# Editing a minibinder against a bacterial MaoC family dehydratase

The binder covered a mixed surface on this bacterial MaoC family dehydratase. A stretch of helix and loop offered polar side chains and exposed backbone, beside a patch of aromatic and aliphatic residues.

Target sequence: MADFYFDDFTKGDSFSSPGMTVTESQIIDFAMRYDPQSFHTNVEAGEKSIFGGLVASGIHTVALTFRLLLMTGMLDNNLGSPGFDEMRWLKPVRPGDTLYATAEVLGTSPSKKHLDRGTVRFRYSARNQHGDEVFSVVGIQILRRRME

The starting binder had 65 residues and met this surface with two helices.

Starting sequence: SEEELEMLEDMMDDLEEMMQDLAKEAEKAYNEGDLEAWQEAEGKKFNAFMSYMMAEQMYQQAEAQ

All structures and outcomes here were computed, not measured, and remain unverified predictions. Each trial edited the best binder so far, called the baseline, and was compared with it.

## Trial 1: A26T and Y30F

The variant with A26T and Y30F had far lower predicted affinity than the baseline. Binder A26 had only grazed target Q37, while binder Y30 had rested against target F39 and I50 and hydrogen-bonded to the I50 backbone. The variant could not be placed reliably. Losing the tyrosine hydroxyl may have hurt, but so may the bulkier threonine.

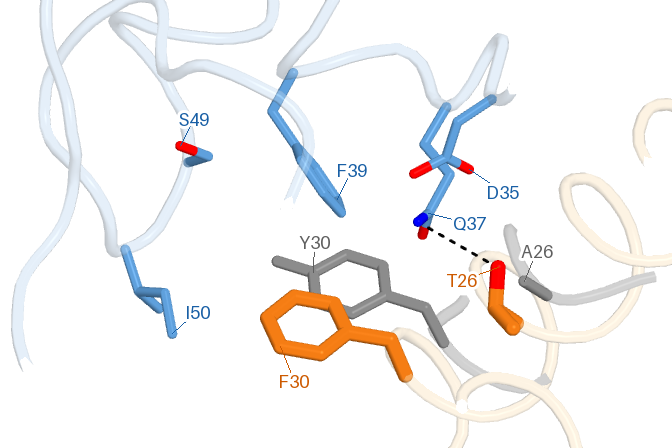
Y30F and A26T near target Q37, F39 and I50, with old side chains in gray, new ones in orange and target residues in blue. Throughout, dashed lines are the polar contacts of just the one model drawn; the text follows the consensus of the predictions, so the two can differ.

## Trial 2: E16N and F49R

In silico, E16N with F49R lowered affinity sharply. Binder E16 had leaned on target R33, and binder F49 had sat among target F30, I59 and A63. No dependable pose emerged. Burying a charged arginine in that nonpolar patch was a plausible cost, though the edits were not separated.

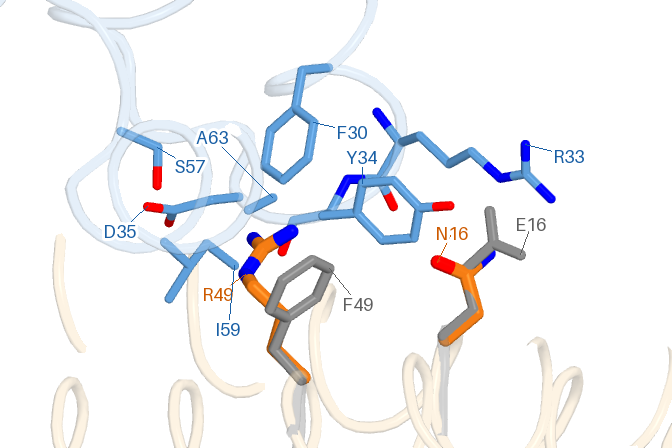
F49R and E16N, laid onto the earlier pose, near target F30, R33, I59 and A63.

## Trial 3: E16W and Y52M

E16W and Y52M were evaluated together, and the binding prediction was strongly unfavorable. In the baseline, binder E16 touched target R33, and binder Y52 both contacted and hydrogen-bonded to target Y34. The edits removed a carboxylate and a hydroxyl, but the variant's placement was too uncertain to show which mattered.

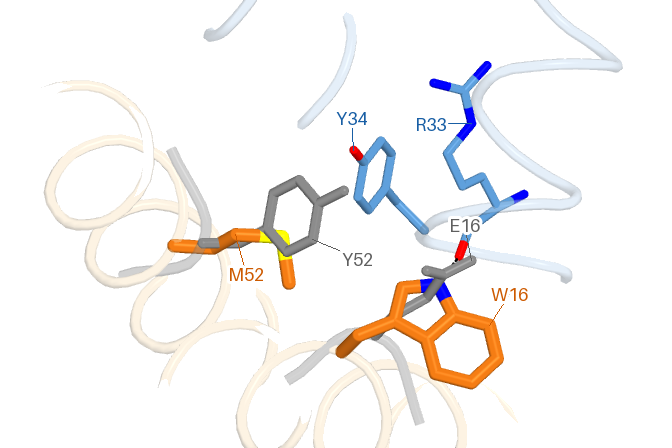
E16W and Y52M beside target R33 and Y34.

## Trial 4: Y30L

Y30L gave lower predicted affinity than the baseline. Leucine still lay against target F39 and I50, but had no hydroxyl for the I50 backbone. Binder W38 also lost its hydrogen bond to target Q37, while binder E27 gained a backbone hydrogen bond with that residue. Nonpolar contact alone apparently did not replace tyrosine.

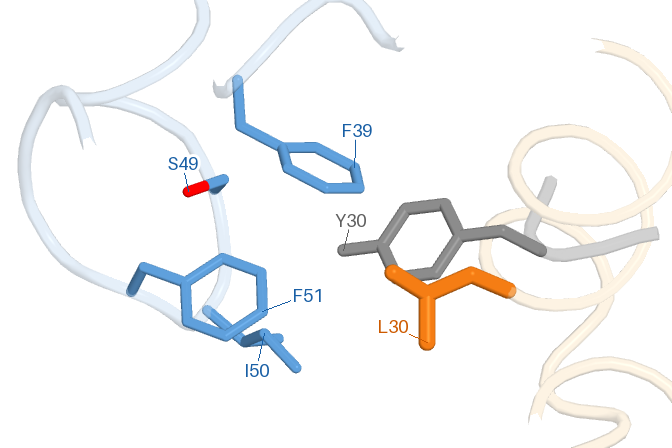
Y30L beside target F39, S49, I50 and F51.

## Trial 5: E42D

In the model, E42D left affinity about the same. Both acids hydrogen-bonded to target Q37, and both held a negative charge near target D35. Shortening the side chain seemingly preserved the attraction and the repulsion alike. The baseline kept E42.

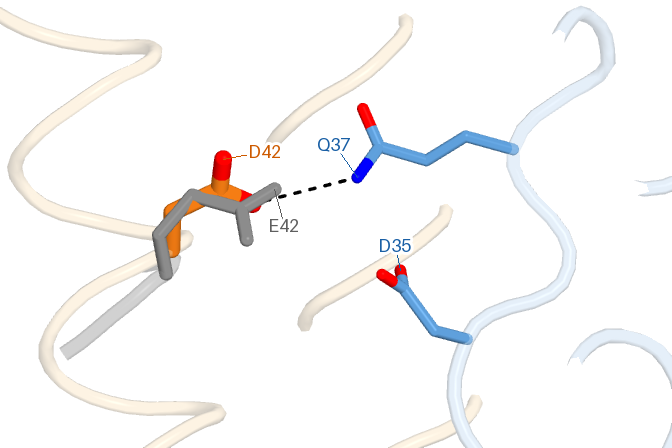
E42D beside target D35 and Q37.

## Trial 6: A26S and E27R

For A26S with E27R, the predicted effect on binding was very unfavorable. Binder A26 had scarcely reached target Q37, but binder E27 had fitted against target Q37 and S38, hydrogen-bonding to both the backbone and side chain of S38. The variant had no trustworthy pose. Arginine cannot accept hydrogen bonds as glutamate does, which may have contributed.

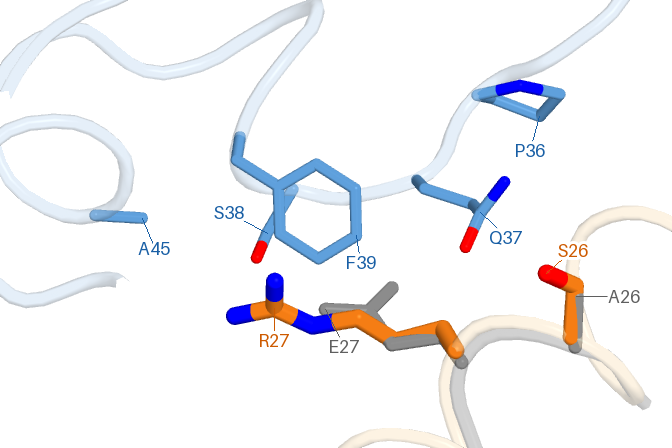
E27R and A26S, laid onto the earlier pose, near target Q37, S38 and F39.

## Trial 7: E16W and Q20D

With E16W and Q20D, computed affinity fell far below the baseline's. Binder E16 had contacted target R33, and binder Q20 had touched target P36 and hydrogen-bonded to the backbone of target M32 and R33. Aspartate is shorter and lacks glutamine's hydrogen-bond donor, but with two edits and no reliable pose, the cause stayed open.

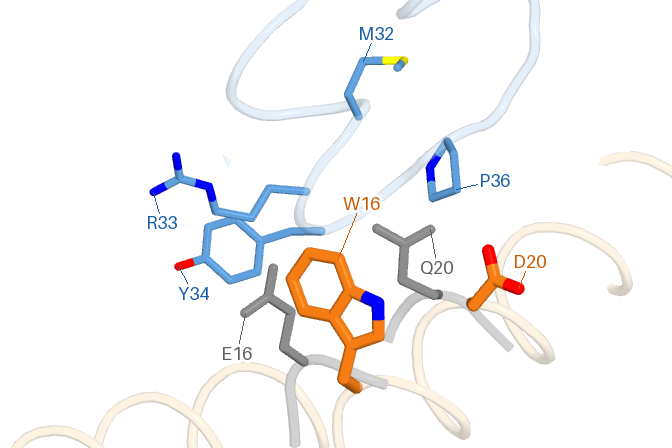
E16W and Q20D near target M32, R33, Y34 and P36.

## Trial 8: E27T

E27T was predicted to weaken binding greatly. Threonine only brushed target Q37 and made neither hydrogen bond to target S38. Binder E16 also lost contact with target R33, and binder F46 with target I59. The short, branched side chain probably could not span the gap that glutamate had bridged.

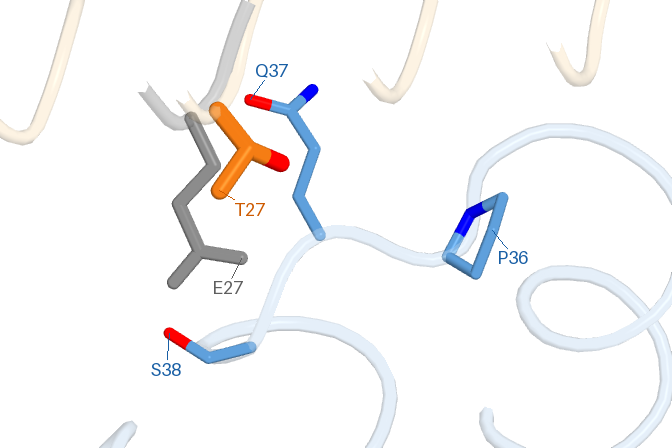
E27T beside target P36, Q37 and S38.

## Trial 9: K45M

K45M was assessed for binding, and the prediction was favorable. Lysine had formed a salt bridge with target D35 and lain against D35 and I59; methionine simply rested on D35. These contacts did not explain the gain. Possibly, stripping water from lysine's charge had cost more than the salt bridge repaid. K45M entered the baseline.

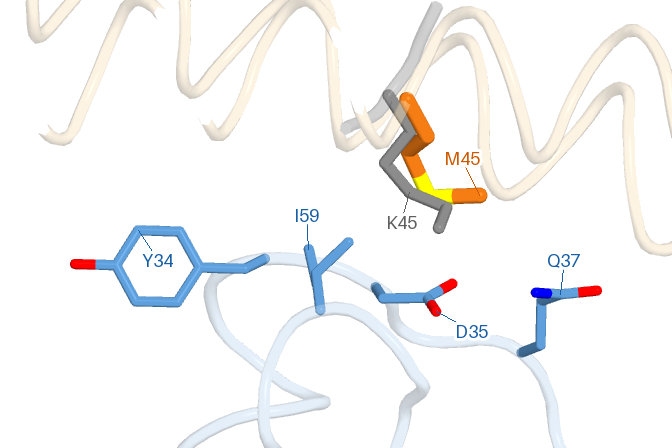
K45M near target Y34, D35, Q37 and I59.

## Trial 10: E16D and F49E

The variant with E16D and F49E had much lower modelled affinity. In this baseline, binder E16 formed a salt bridge with target R33 and touched target Y34, while binder F49 met target F30, I59 and A63. The variant found no convincing placement. As in trial 2, a charge in the nonpolar patch was suspect, but was not tested alone.

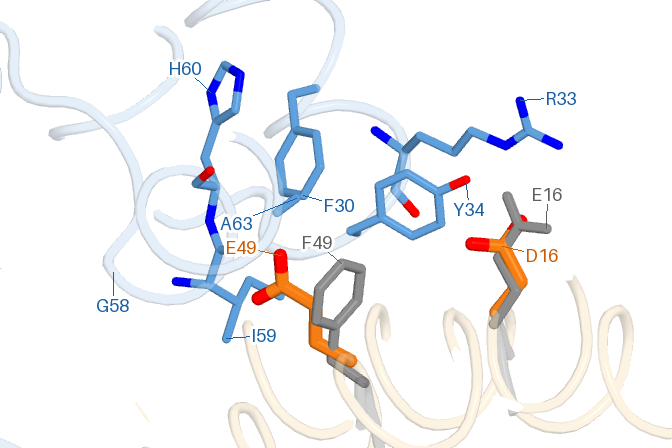
F49E and E16D, laid onto the earlier pose, near target F30, R33, Y34 and I59.

## Trial 11: Y30D and Q61S

In silico, Y30D with Q61S cut affinity severely. Binder Q61 had made no lasting target contact, whereas binder Y30 had engaged target F39 and I50. The new pose was uncertain, but trading the ring and its hydroxyl for a short acid seemed the likelier cause.

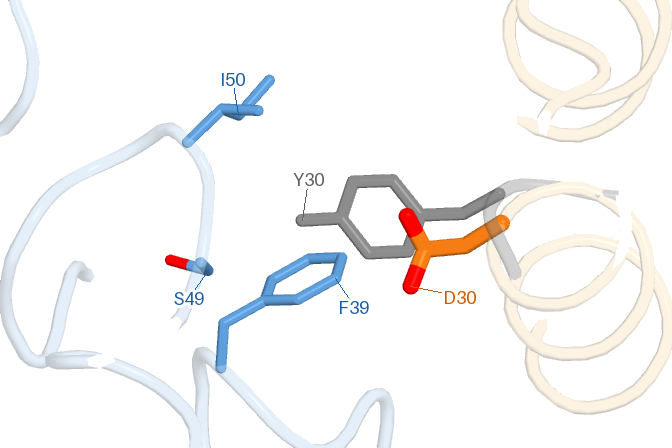
Y30D, laid onto the earlier pose, near target F39, S49 and I50.

## Trial 12: E27D

The binding prediction for E27D was strongly unfavorable. Aspartate kept contact with target Q37 and the bond to the target S38 backbone, but lost the bond to the S38 side chain and the close fit against it. Since the charge was unchanged, reach appeared to be what mattered.

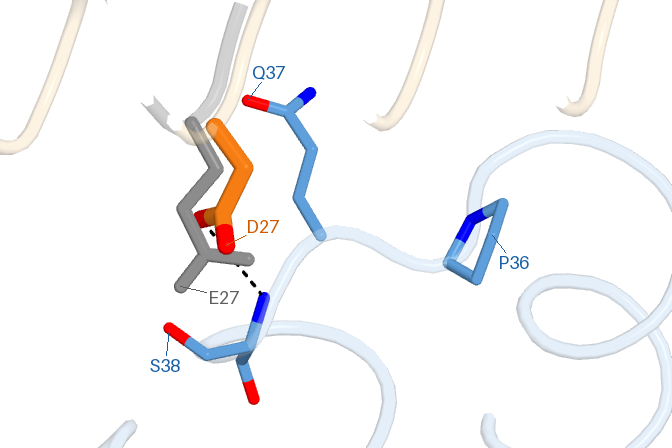
E27D beside target P36, Q37 and S38.

## Trial 13: A23S and Y52F

A23S with Y52F gave higher predicted affinity than the baseline. Binder A23 had rested on target D35 and P36. Serine gave up the P36 contact but added hydrogen bonds to target D35 and the Q37 backbone. Binder F52 stayed against target Y34 without tyrosine's hydrogen bond. A small hydroxyl plausibly suited this polar loop, though either edit could have helped. Both were carried forward.

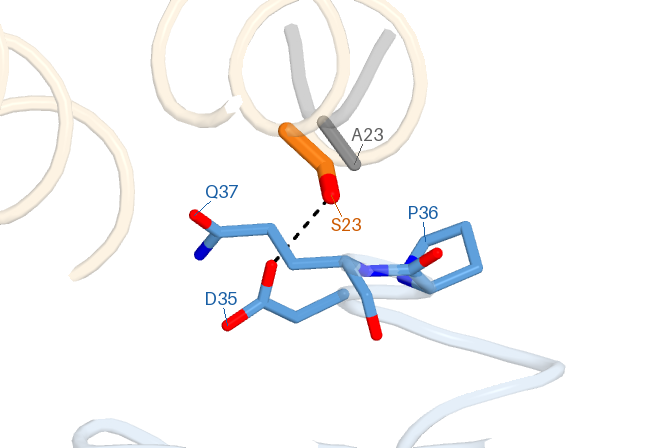
A23S beside target D35, P36 and Q37.

## Trial 14: N47Y

N47Y was predicted to leave affinity essentially unchanged. Asparagine had no steady partner, while tyrosine hydrogen-bonded to the backbone of target F84 and touched target M87. The added contacts brought no clear benefit, for reasons they did not reveal, and the edit was not kept.

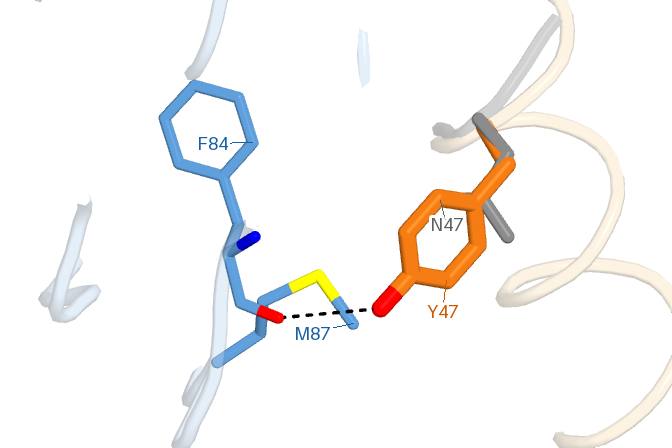
N47Y beside target F84 and M87.

## Trial 15: S23A and Q39N

S23A and Q39N were evaluated together, and the computed effect on binding was unfavorable. Alanine regained contact with target P36 but lost both of serine's hydrogen bonds, and binder F46 exchanged target F84 for I59. Binder position 39 made no stable target contact either way, so the result supported a role for serine without isolating it.

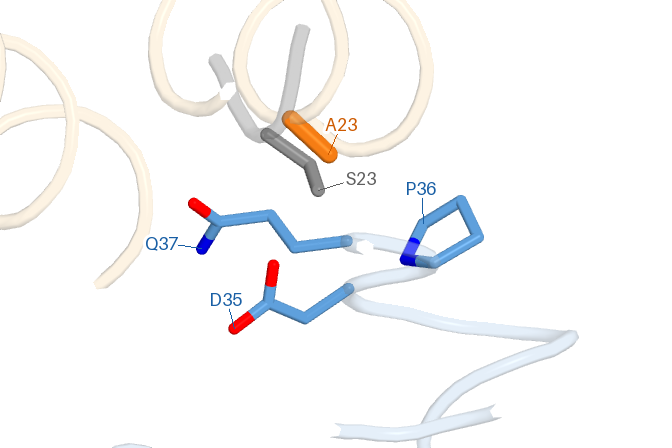
S23A beside target D35, P36 and Q37.

## Trial 16: E27D and M50V

Predicted affinity with E27D and M50V was far below the baseline's. Binder D27 touched target Q37 but made no bonds to S38, and binder V50 kept target F84 but lost F66. E27D alone had already fared very poorly, so valine's share was unclear.

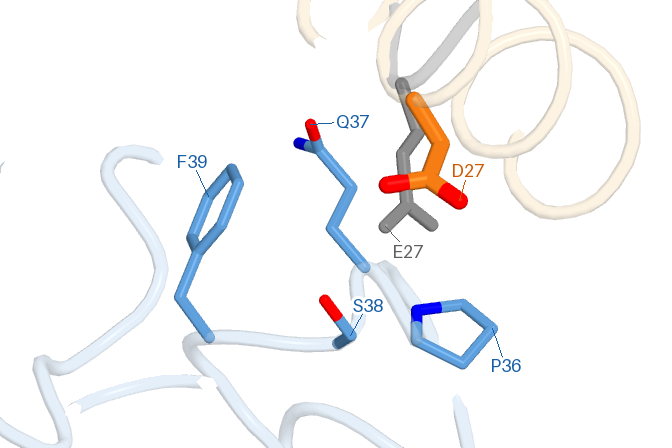
E27D near target P36, Q37, S38 and F39.

## Trial 17: E42N and F49M

In the model, E42N with F49M raised affinity. Binder N42 kept the hydrogen bond to target Q37, shed the negative charge near target D35 and reached target W89. Binder M49 retained target F30 and I59 and traded A63 for Y34. Binder M53 now met target A63, and binder F46 gained target F135. Relieved repulsion, a more adaptable nonpolar side chain, or both could explain the gain. Both edits joined the baseline.

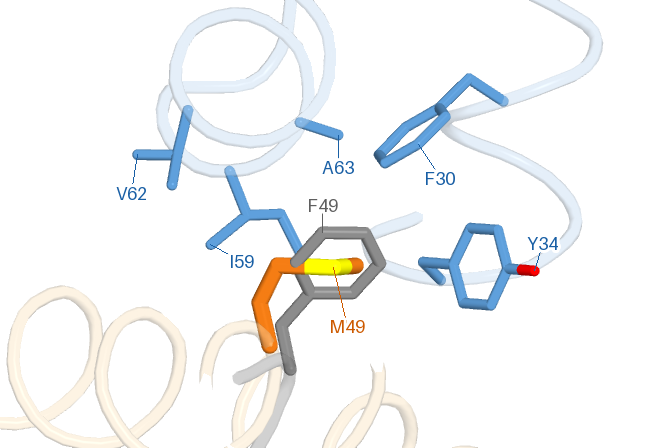
F49M among target F30, Y34, I59, V62 and A63.

## Trial 18: N47Y

N47Y was evaluated on the updated baseline, and the binding prediction was neutral. Where asparagine had no lasting contact, tyrosine again bonded to the target F84 backbone, this time without touching M87. That bond apparently added little, and the binder kept N47.

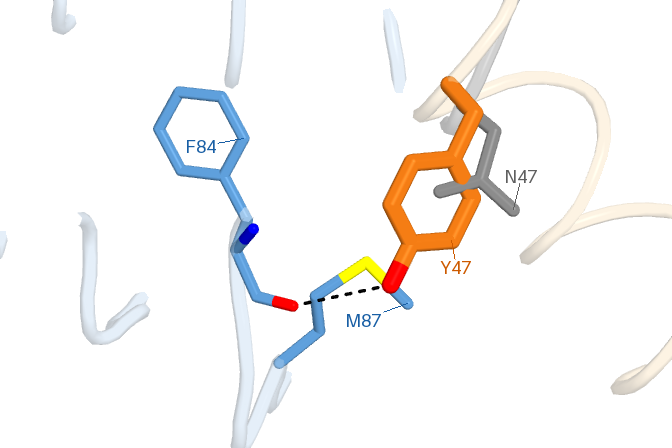
N47Y near target F84 and M87.

## Trial 19: E16F

E16F had far lower predicted affinity than the baseline. Phenylalanine still lay against target R33 and Y34 but could not form the R33 salt bridge. Binder Q20 lost its bond to the target M32 backbone and its contact with P36, and binder S23 lost its bond to the target Q37 backbone. Glutamate may therefore have helped seat this stretch of the first helix.

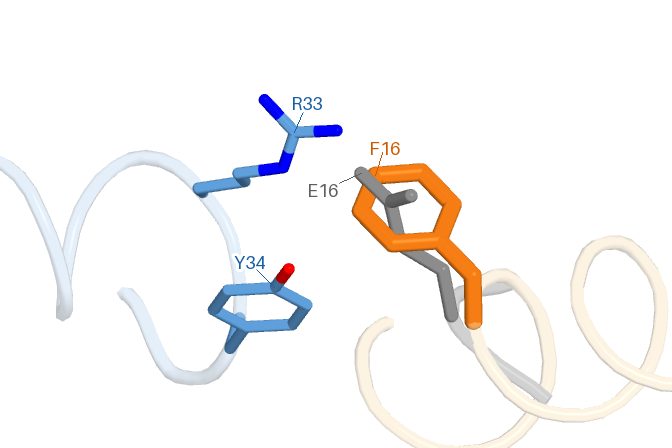
E16F beside target R33 and Y34.

## The design with A23S, E42N, K45M, F49M and Y52F

The best design came from trial 17. It was predicted to be far better than the starting binder, and its interface was modelled with confidence.

Final sequence: SEEELEMLEDMMDDLEEMMQDLSKEAEKAYNEGDLEAWQEANGKMFNAMMSFMMAEQMYQQAEAQ

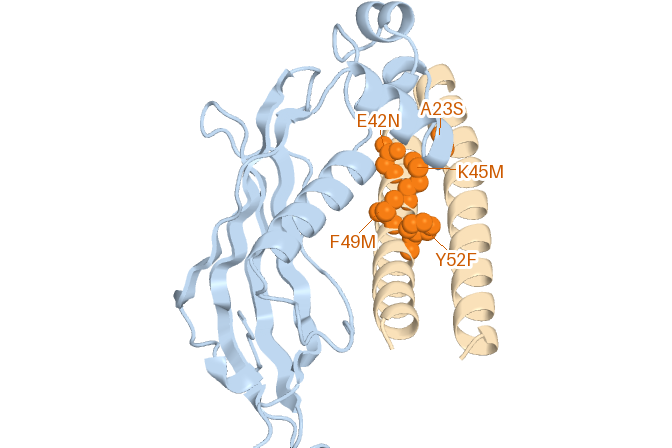
The final complex, with the target in pale blue, the binder in pale orange and side chains that differ from the start as orange spheres.

## What this target wants from a binder

On the binder's first helix, the predictions favored precisely placed polar groups: E16 paired with target R33, S23 bonded to target D35 and Q37, E27 reaching target S38, and Y30 offering its ring to target F39 and I50 and its hydroxyl to the I50 backbone. Binder Q20 held the target M32 and R33 backbone, but was never edited alone.

On the second helix, they favored uncharged side chains near target D35, namely binder N42 and M45, and nonpolar ones at binder positions 49 and 52, facing target F30, Y34 and I59. Of the retained edits, only K45M was tested alone. Binder W38, F46, M50 and M53 covered further nonpolar surface, though their individual worth was not established.

The predictions argued against shortening binder E27, replacing Y30 or putting an aromatic residue in place of E16. Less directly, through paired edits, they also argued against a charge of either sign at binder position 49.